# Reading a minibinder interface on a mitochondrial protease subunit

The target is a mitochondrial inner membrane protease subunit from Pancrustacea, possibly a single domain of it.

Target sequence: MNRITNVRIYARKCVGPSMEPTIYSDNIVFAEHLSAQFQKIKRGDIIITQSPFNPKHNICKRVIAIPGDKVRKGFFSQIVPKGHVWLEGDNKYNSFDSWNYGPVPQGLIRGRVVCRIWPLSQIKLLTNSTKSNV

The starting binder, 82 residues long: DDEDEVSFFGFLFNNDDLSPEELKNLIKLLRELIKFLEGKELSSKQEKYYKKMKKEMKKVDKSGNKKEVKKAAKLLRKIIQD

Predicted structure:
Amino acid sequence: MNRITNVRIYARKCVGPSMEPTIYSDNIVFAEHLSAQFQKIKRGDIIITQSPFNPKHNICKRVIAIPGDKVRKGFFSQIVPKGHVWLEGDNKYNSFDSWNYGPVPQGLIRGRVVCRIWPLSQIKLLTNSTKSNV
Amino acid sequence: DDEDEVSFFGFLFNNDDLSPEELKNLIKLLRELIKFLEGKELSSKQEKYYKKMKKEMKKVDKSGNKKEVKKAAKLLRKIIQD
Repeated sequence: MNRITNVRIYARKCVGPSMEPTIYSDNIVFAEHLSAQFQKIKRGDIIITQSPFNPKHNICKRVIAIPGDKVRKGFFSQIVPKGHVWLEGDNKYNSFDSWNYGPVPQGLIRGRVVCRIWPLSQIKLLTNSTKSNV
Repeated sequence: DDEDEVSFFGFLFNNDDLSPEELKNLIKLLRELIKFLEGKELSSKQEKYYKKMKKEMKKVDKSGNKKEVKKAAKLLRKIIQD
């Protein structure tokens, strides 16, 4: 597929609890792929990425850290390497994310979530969201 | 992938049972997507539909009419599709 410069928006159904309460299982979101294509992913963005653990699956997570940022948990710390991002689910108690598989290459990122579109009672713009507790 | 888009738009276009709250939420979504698309690089075809969508949303702003809302959503679908 040729690389394109105009905006492309697509829909994805989200599965699993890891982004609750921001995105529930079976919510549908709109995502755009230009931010991933041009490596303009920022802290706080919600992204859709190829799973580094299961490459036939796409996952939805929040970017918590970008290259040069340090992440810490207890005695463990790591600086996010160039070309990578650190991903976490908003549901801190039920998320399989970078604490399990490490930083994720930006080349796996498929798109940035713009809004939740389904069910219609739950439509919400998500581009200004950060962590769930902000 | 494309199945989720077909399901979403199919529901909207084939369903006259949208509640007032659902319609209000859809109007809000359409407004936010117009705002998101402002300043983005669009193809000639996308630009044509985007201009029509903005015009249609002005009609929605005056009336809140289901017909005009669905027309705006149809134009959004054309911007998304190749």

The site is a set of strands and neighbouring loops. Target I9, F30, V114 and I117 provide nonpolar surface on the strands. One target loop offers T5, N6 and V7, and another carries the hydrophobic L120, I123 and L125. The binder meets this surface mainly through helices 1 and 2, with further contacts from its loops and helices 3 and 4.

Every structure and effect on binding here is computed by a model, not measured. Each mutant is built on, and compared with, the best design so far, called the baseline.

## 1. E5S, F8L, E41D

Introducing E5S, F8L and E41D sharply decreases predicted affinity. In the baseline, binder E5 rests against target A11, binder F8 covers target F30, I117 and L120, and binder E41 hydrogen-bonds to target T5 and the V7 backbone. All three side chains shrink and may lose reach, but the mutant cannot be placed reliably, so the cause stays open.

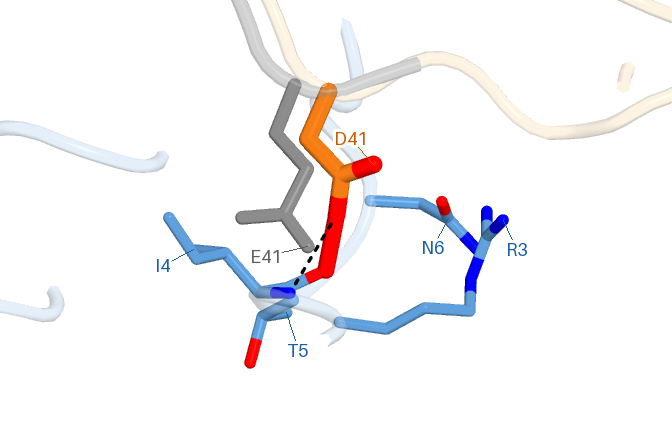
E41D beside target R3, I4, T5 and N6, with the old side chain gray, the new one orange and target residues blue. Throughout, dashed lines are the polar contacts of just the one model drawn; the text goes by what most predictions agree on, which may be fewer bonds.

## 2. L37F

Note that L37F is expected to strengthen the complex. The leucine, on helix 2, only grazes target V7 and I9. Phenylalanine settles against both, and binder K40 gains contact with target V7. The larger ring probably fills hydrophobic space left open by leucine. This mutant becomes the baseline.

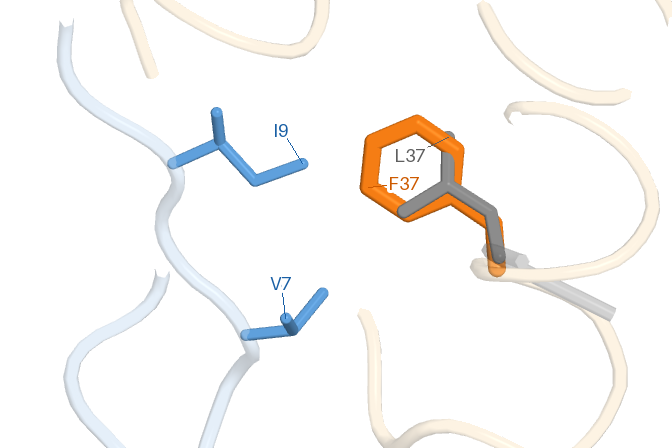
L37F with target V7 and I9.

## 3. F8W, D82N

Computed against the baseline, F8W with D82N is positive for binding. On helix 1, tryptophan keeps the contacts with target F30, I117 and L120, reaches target W118, and hydrogen-bonds to the I117 backbone, something a phenylalanine ring cannot do. At the binder's end, N82 forms a backbone hydrogen bond to target R8, where aspartate has no stable contact. Either edit could be responsible, and both carry forward.

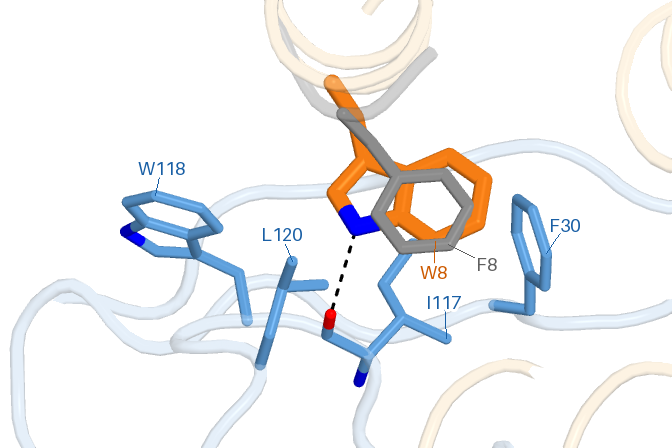
F8W among target F30, I117, W118 and L120.

## 4. F9Q, F36V, N82D

In this model, F9Q, F36V and N82D appear to leave the binder far worse at binding. No dependable complex emerges. In the baseline, binder F9 meets target F30, binder F36 spans target V7, I9, E32 and V114, and binder N82 bonds to target R8. Removing two aromatic rings plausibly strips away too much nonpolar contact.

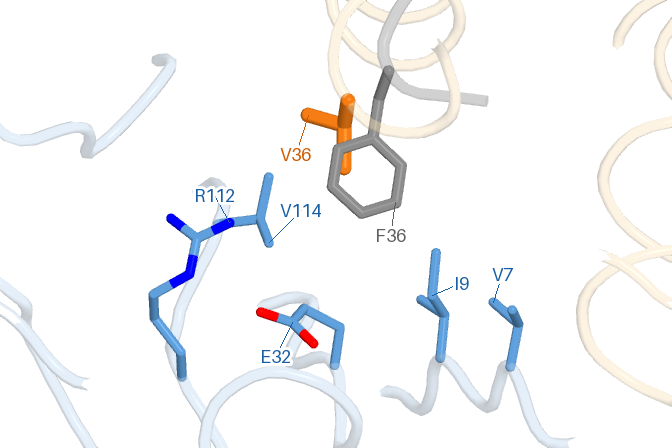
F36V with target V7, I9, E32, R112 and V114.

## 5. E5P

Checked in silico, E5P looks like a major downgrade. Glutamate only brushes target Y10 and A11, whereas proline lies against both and target F30. Binder E3 gains a backbone hydrogen bond with target A11, but binder D4 loses its hold on target A11 and K13. Proline's rigid backbone may distort the start of helix 1, outweighing the added contact.

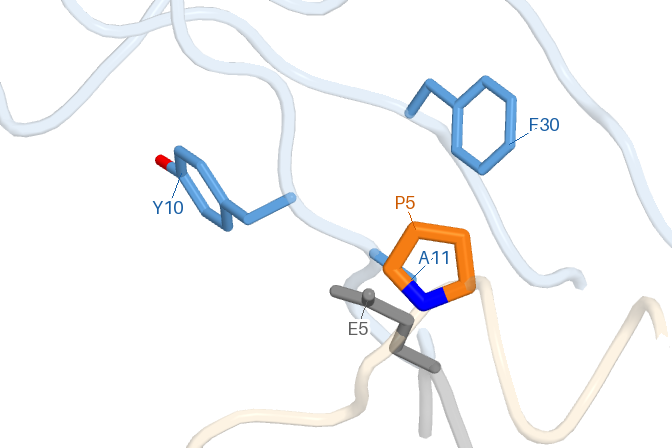
E5P near target Y10, A11 and F30.

## 6. D4E, W8F, N82S

For D4E, W8F and N82S, the model expects binding to hold. Binder E4 reaches target I28 but drops the hydrogen bond to the target K13 backbone. Binder F8 gives up target W118 and the I117 bond, and binder S82 only skims target R8. Gains may offset losses, or these bonds may matter little. The baseline stays.

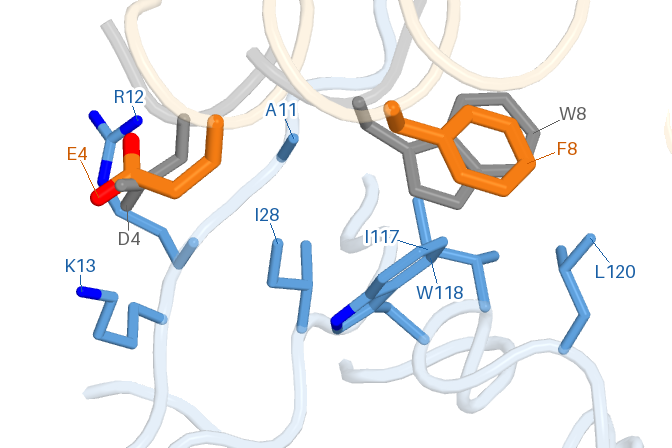
D4E and W8F with target A11, R12, K13, I28, I117, W118 and L120.

## 7. L12Y, F36M, L76V

Introducing L12Y, F36M and L76V greatly lowers predicted affinity. In the baseline, binder L12 touches target L120, and binder L76, on helix 4, lightly meets target F30. Flexible methionine may be a poor substitute for the flat ring over target I9 and V114, though without a trustworthy bound structure no edit can be singled out.

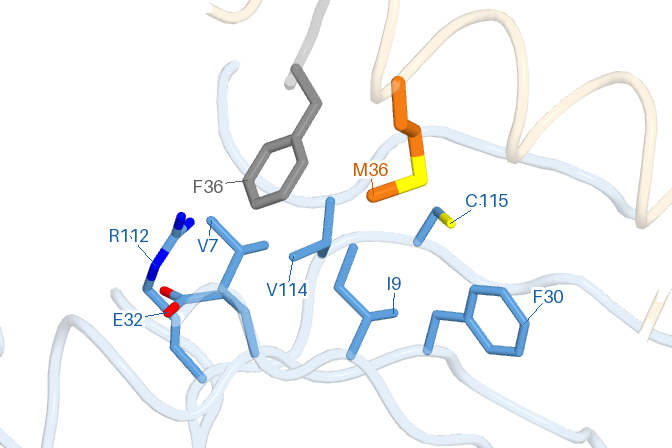
F36M amid target V7, I9, F30, E32 and V114.

## 8. K40N

K40N is expected to leave the strength of the complex about unchanged. Both residues lean on target V7 from the loop after helix 2, which suggests that neither lysine's charge nor its length is needed. The edit is not kept.

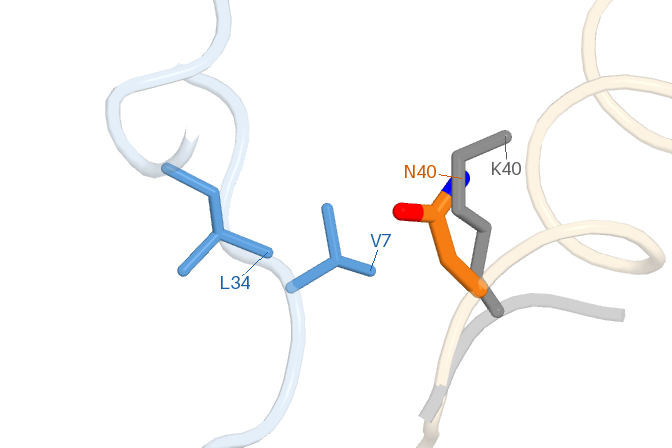
K40N with target V7 and L34.

## 9. F9I, L18V, I80V

Against the baseline, the computed outcome of F9I, L18V and I80V is strongly negative. Before editing, binder F9 and I80 share target F30, with I80 also reaching target I9, while binder L18 grazes target L120. The replacements are nonpolar but smaller, so lost volume is a possible cause. The mutant's position is too uncertain to confirm this.

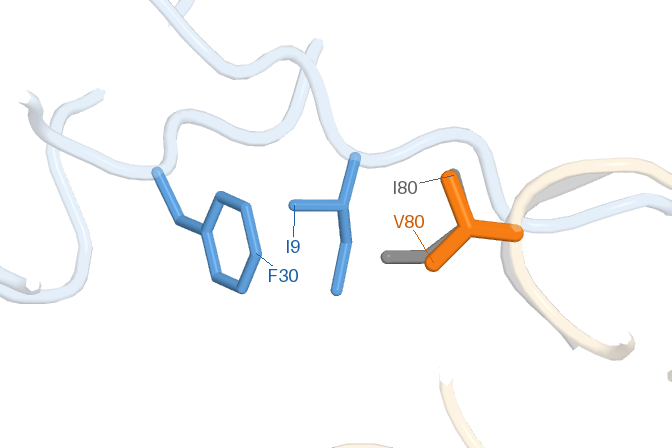
I80V beside target I9 and F30.

## 10. E5A, S7A, E32D

In this model, E5A, S7A and E32D appear to make the binder better at binding. The contacts do not explain it: binder A5 only brushes target A11, position 7 still has no lasting contact, and binder D32 meets target L125 just as glutamate does. Alanine may stabilize helix 1, in contrast to proline at position 5. All three edits join the baseline.

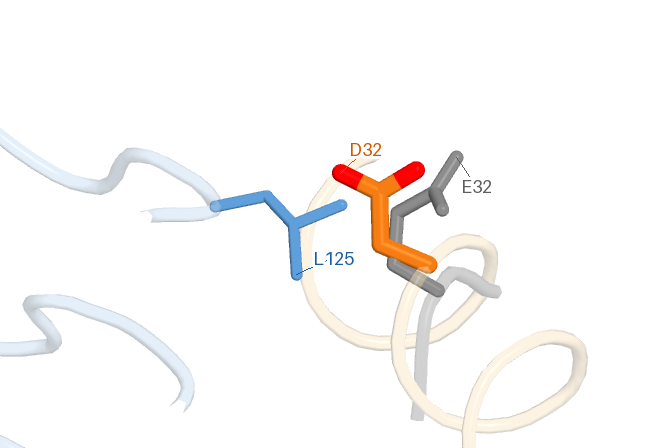
Binder edit E32D next to target L125.

## 11. F11I

Checked in silico, F11I looks like a wash. On helix 1, phenylalanine touches target W118 and L120, while isoleucine keeps only W118. The loss may be tolerable because other binder residues, including W8, also cover target L120. The baseline retains F11.

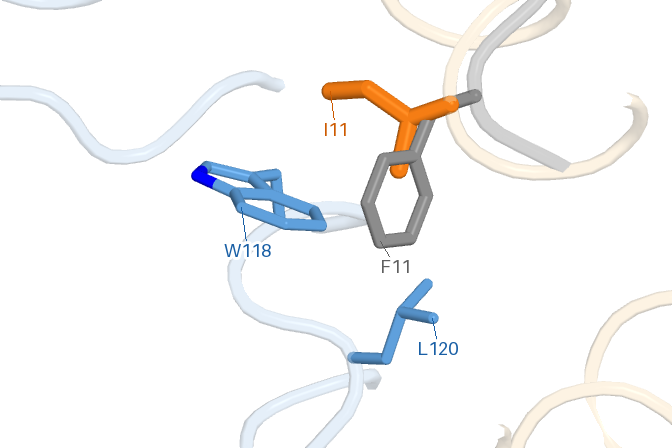
F11I with target W118 and L120.

## 12. F9N, F37M, E41D

For F9N, F37M and E41D, the model expects binding to fall steeply. It finds no convincing arrangement of the pair. The edits remove the rings facing target F30 (position 9) and target V7 and I9 (position 37), and shorten the residue bonded to target T5. Any of these could contribute.

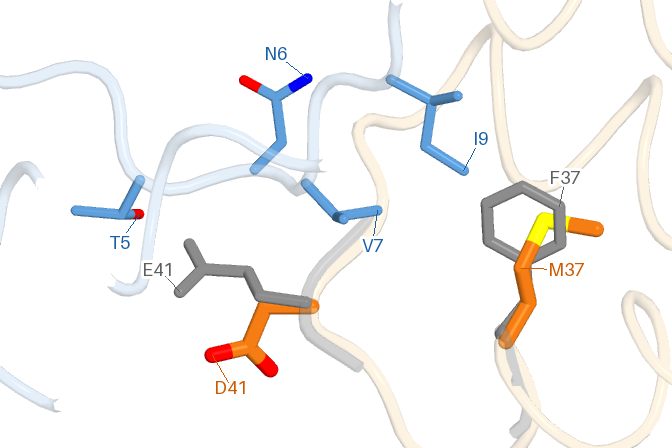
E41D and F37M, laid onto the earlier design's pose, with target T5, N6, V7 and I9.

## 13. D2Y, W8V, L12N

Introducing D2Y, W8V and L12N severely reduces modelled affinity, and the new contacts cannot be read reliably. In the baseline, binder D2 forms a salt bridge with target R12, which uncharged tyrosine cannot replace. Valine is much smaller than the tryptophan it succeeds, and asparagine brings a polar group to the position facing target L120. Both charge pairing and hydrophobic burial probably suffer.

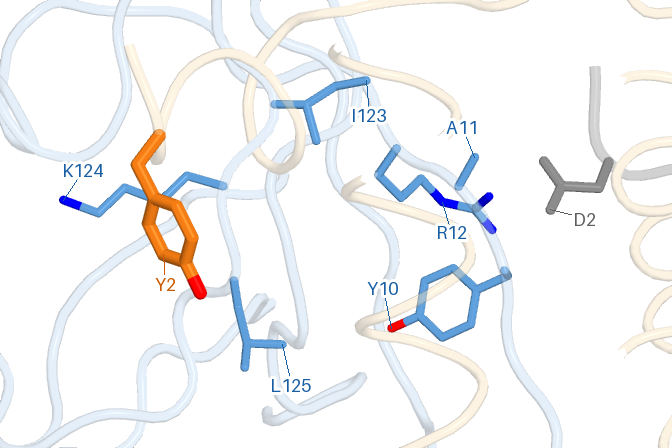
D2Y, overlaid on the earlier design's pose, with target Y10, A11, R12, I123, K124 and L125.

## 14. D4L, G10A, I80M

Note that D4L, G10A and I80M are expected to strengthen the complex. Binder L4 keeps target A11 and R12 and trades a backbone hydrogen bond for packing at target K13, perhaps using the nonpolar stems of those basic residues. Binder A10 has no stable target contact but may stiffen helix 1. Binder M80 retains target I9 and F30, while binder F9 loses target F30. The edits carry forward together and share the credit.

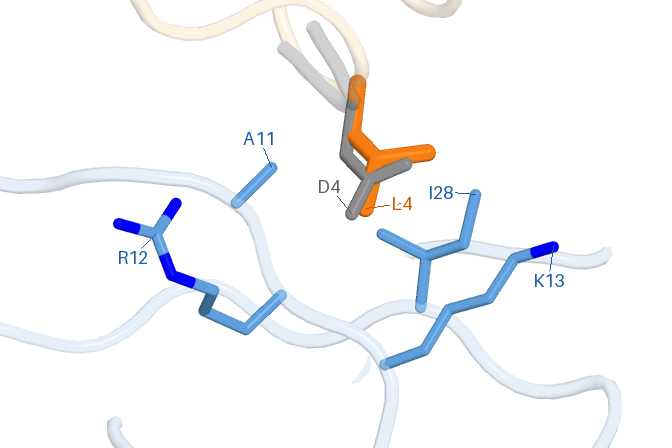
D4L alongside target A11, R12, K13 and I28.

## 15. D2E, F11L

Computed against the baseline, D2E with F11L is heavily negative for binding, with no credible bound structure. Binder D2 ordinarily lies along target Y10 and A11, bonding to the A11 backbone and pairing with target R12. Binder F11 covers target W118 and L120. Since isoleucine is tolerated at position 11 in an earlier baseline, suspicion falls on glutamate's extra length, though leucine is not cleared.

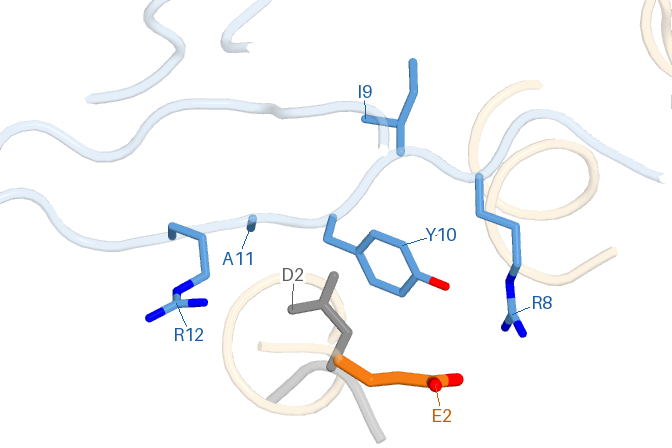
D2E beside target R8 through R12.

## 16. L29W, L33M, E41Q

In this model, L29W, L33M and E41Q appear to leave the binder worse at binding. On helix 2, W29 adds target F30 and K124 to leucine's contacts, and binder position 33 shifts from target F30 to V114. Binder Q41 keeps only the backbone bond with target V7. Binder L12 and N25 also lose contacts at target L120 and I123, so the bulky tryptophan may be displacing its neighbours.

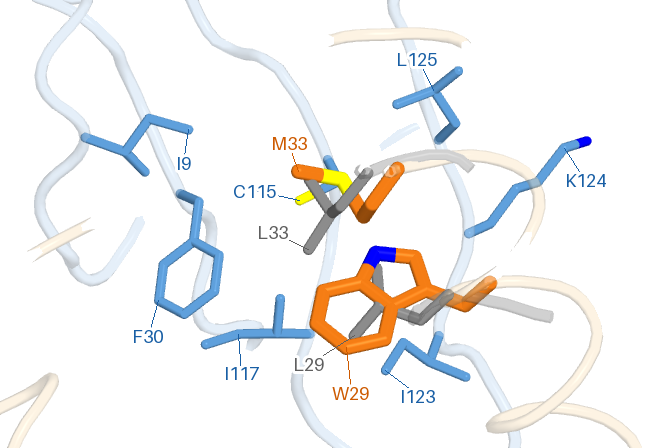
L29W and L33M with target F30, C115, I117, I123 and K124.

## 17. E22R, E41D

Checked in silico, E22R with E41D looks like a large downgrade. The model cannot settle on a placement. E22R reverses a helix 2 charge beside target L120, and E41D shortens the side chain at target T5 and N6. Every mutant containing E41D fares badly, which implicates it without isolating it.

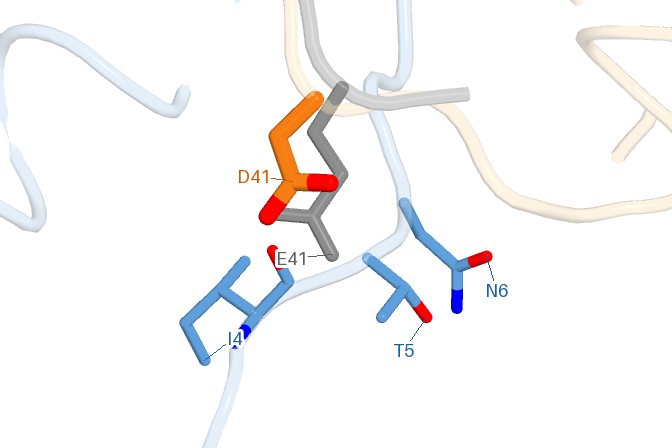
E41D near target I4, T5 and N6.

## 18. N25F

For N25F, the model expects binding to drop sharply. From helix 2, asparagine hydrogen-bonds to the backbone of target L120 and S121 and touches target I123. A phenyl ring cannot make those bonds and may crowd the loop, which would explain why no reliable complex is found.

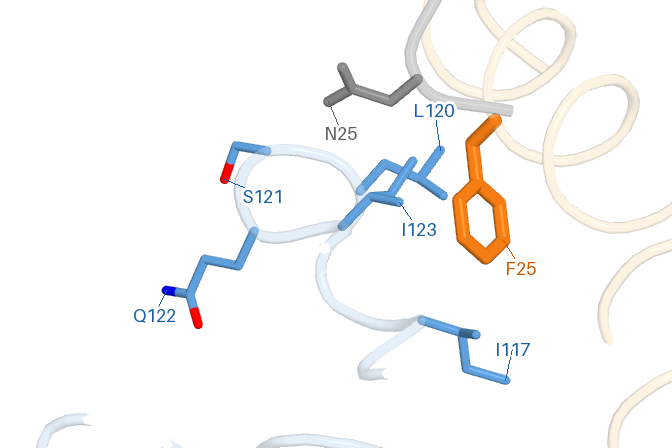
N25F with target I117 and L120 through I123.

## 19. L33F, F37K, E41K

Introducing L33F, F37K and E41K drastically decreases predicted affinity, leaving the binding geometry uncertain. The edits add bulk opposite target F30, put a charge opposite nonpolar target V7 and I9, and reverse the charge beside target T5. Each is a plausible liability.

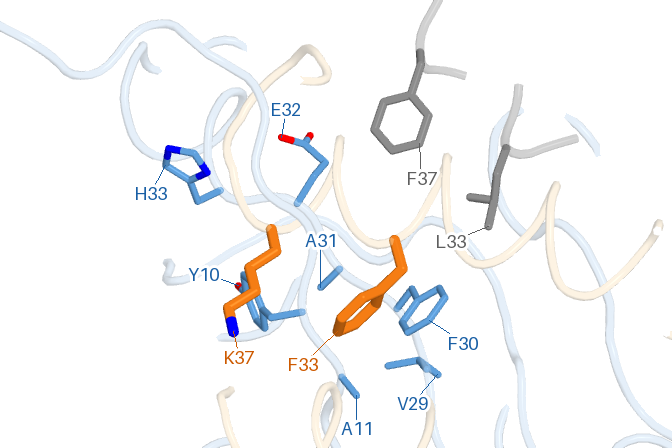
L33F and F37K, superimposed on the earlier design's pose, with target Y10, A11 and V29 through H33.

## What the target wants

The best design is mutant 14, predicted to bind far better than the start. It carries D4L, E5A, S7A, F8W, G10A, E32D, L37F, I80M and D82N.

Final sequence: DDELAVAWFAFLFNNDDLSPEELKNLIKLLRDLIKFFEGKELSSKQEKYYKKMKKEMKKVDKSGNKKEVKKAAKLLRKIMQN

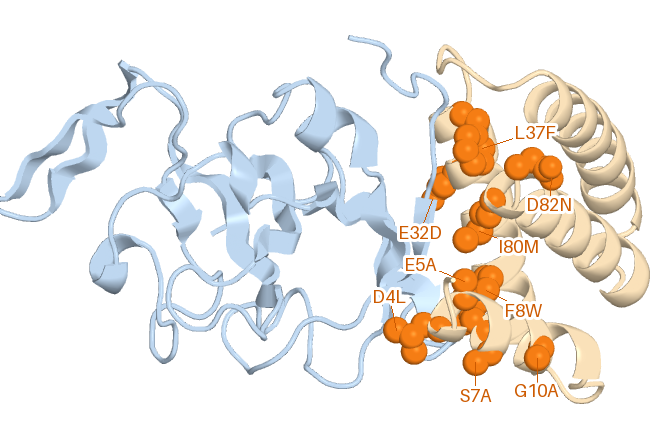
The whole final complex, with the target pale blue, the binder pale orange and side chains that differ from the start as orange spheres.

The predictions favor large nonpolar side chains over the strands. Binder F36 and F37 cover target V7 and I9, with F37 the only gain traced to a single edit. Binder W8, L29, L33 and M80 cover the surface around target F30 and I117. Position 8 appears to accept tryptophan or phenylalanine, and position 11 phenylalanine or isoleucine. Leucine at position 4 and alanines in helix 1 are favored, though only as parts of combined edits.

Around this core, the predictions favor polar residues of particular reach: binder N25 at the backbone of target L120 and S121 and, on less direct evidence, binder D2 at target R12 and binder E41 at target T5.

They argue most clearly against proline at binder position 5 and phenylalanine at 25. The combined edits also advise against small side chains at 8, replacing the rings at 9, 36 and 37, tryptophan at 29, and changing the length or charge of D2 or E41.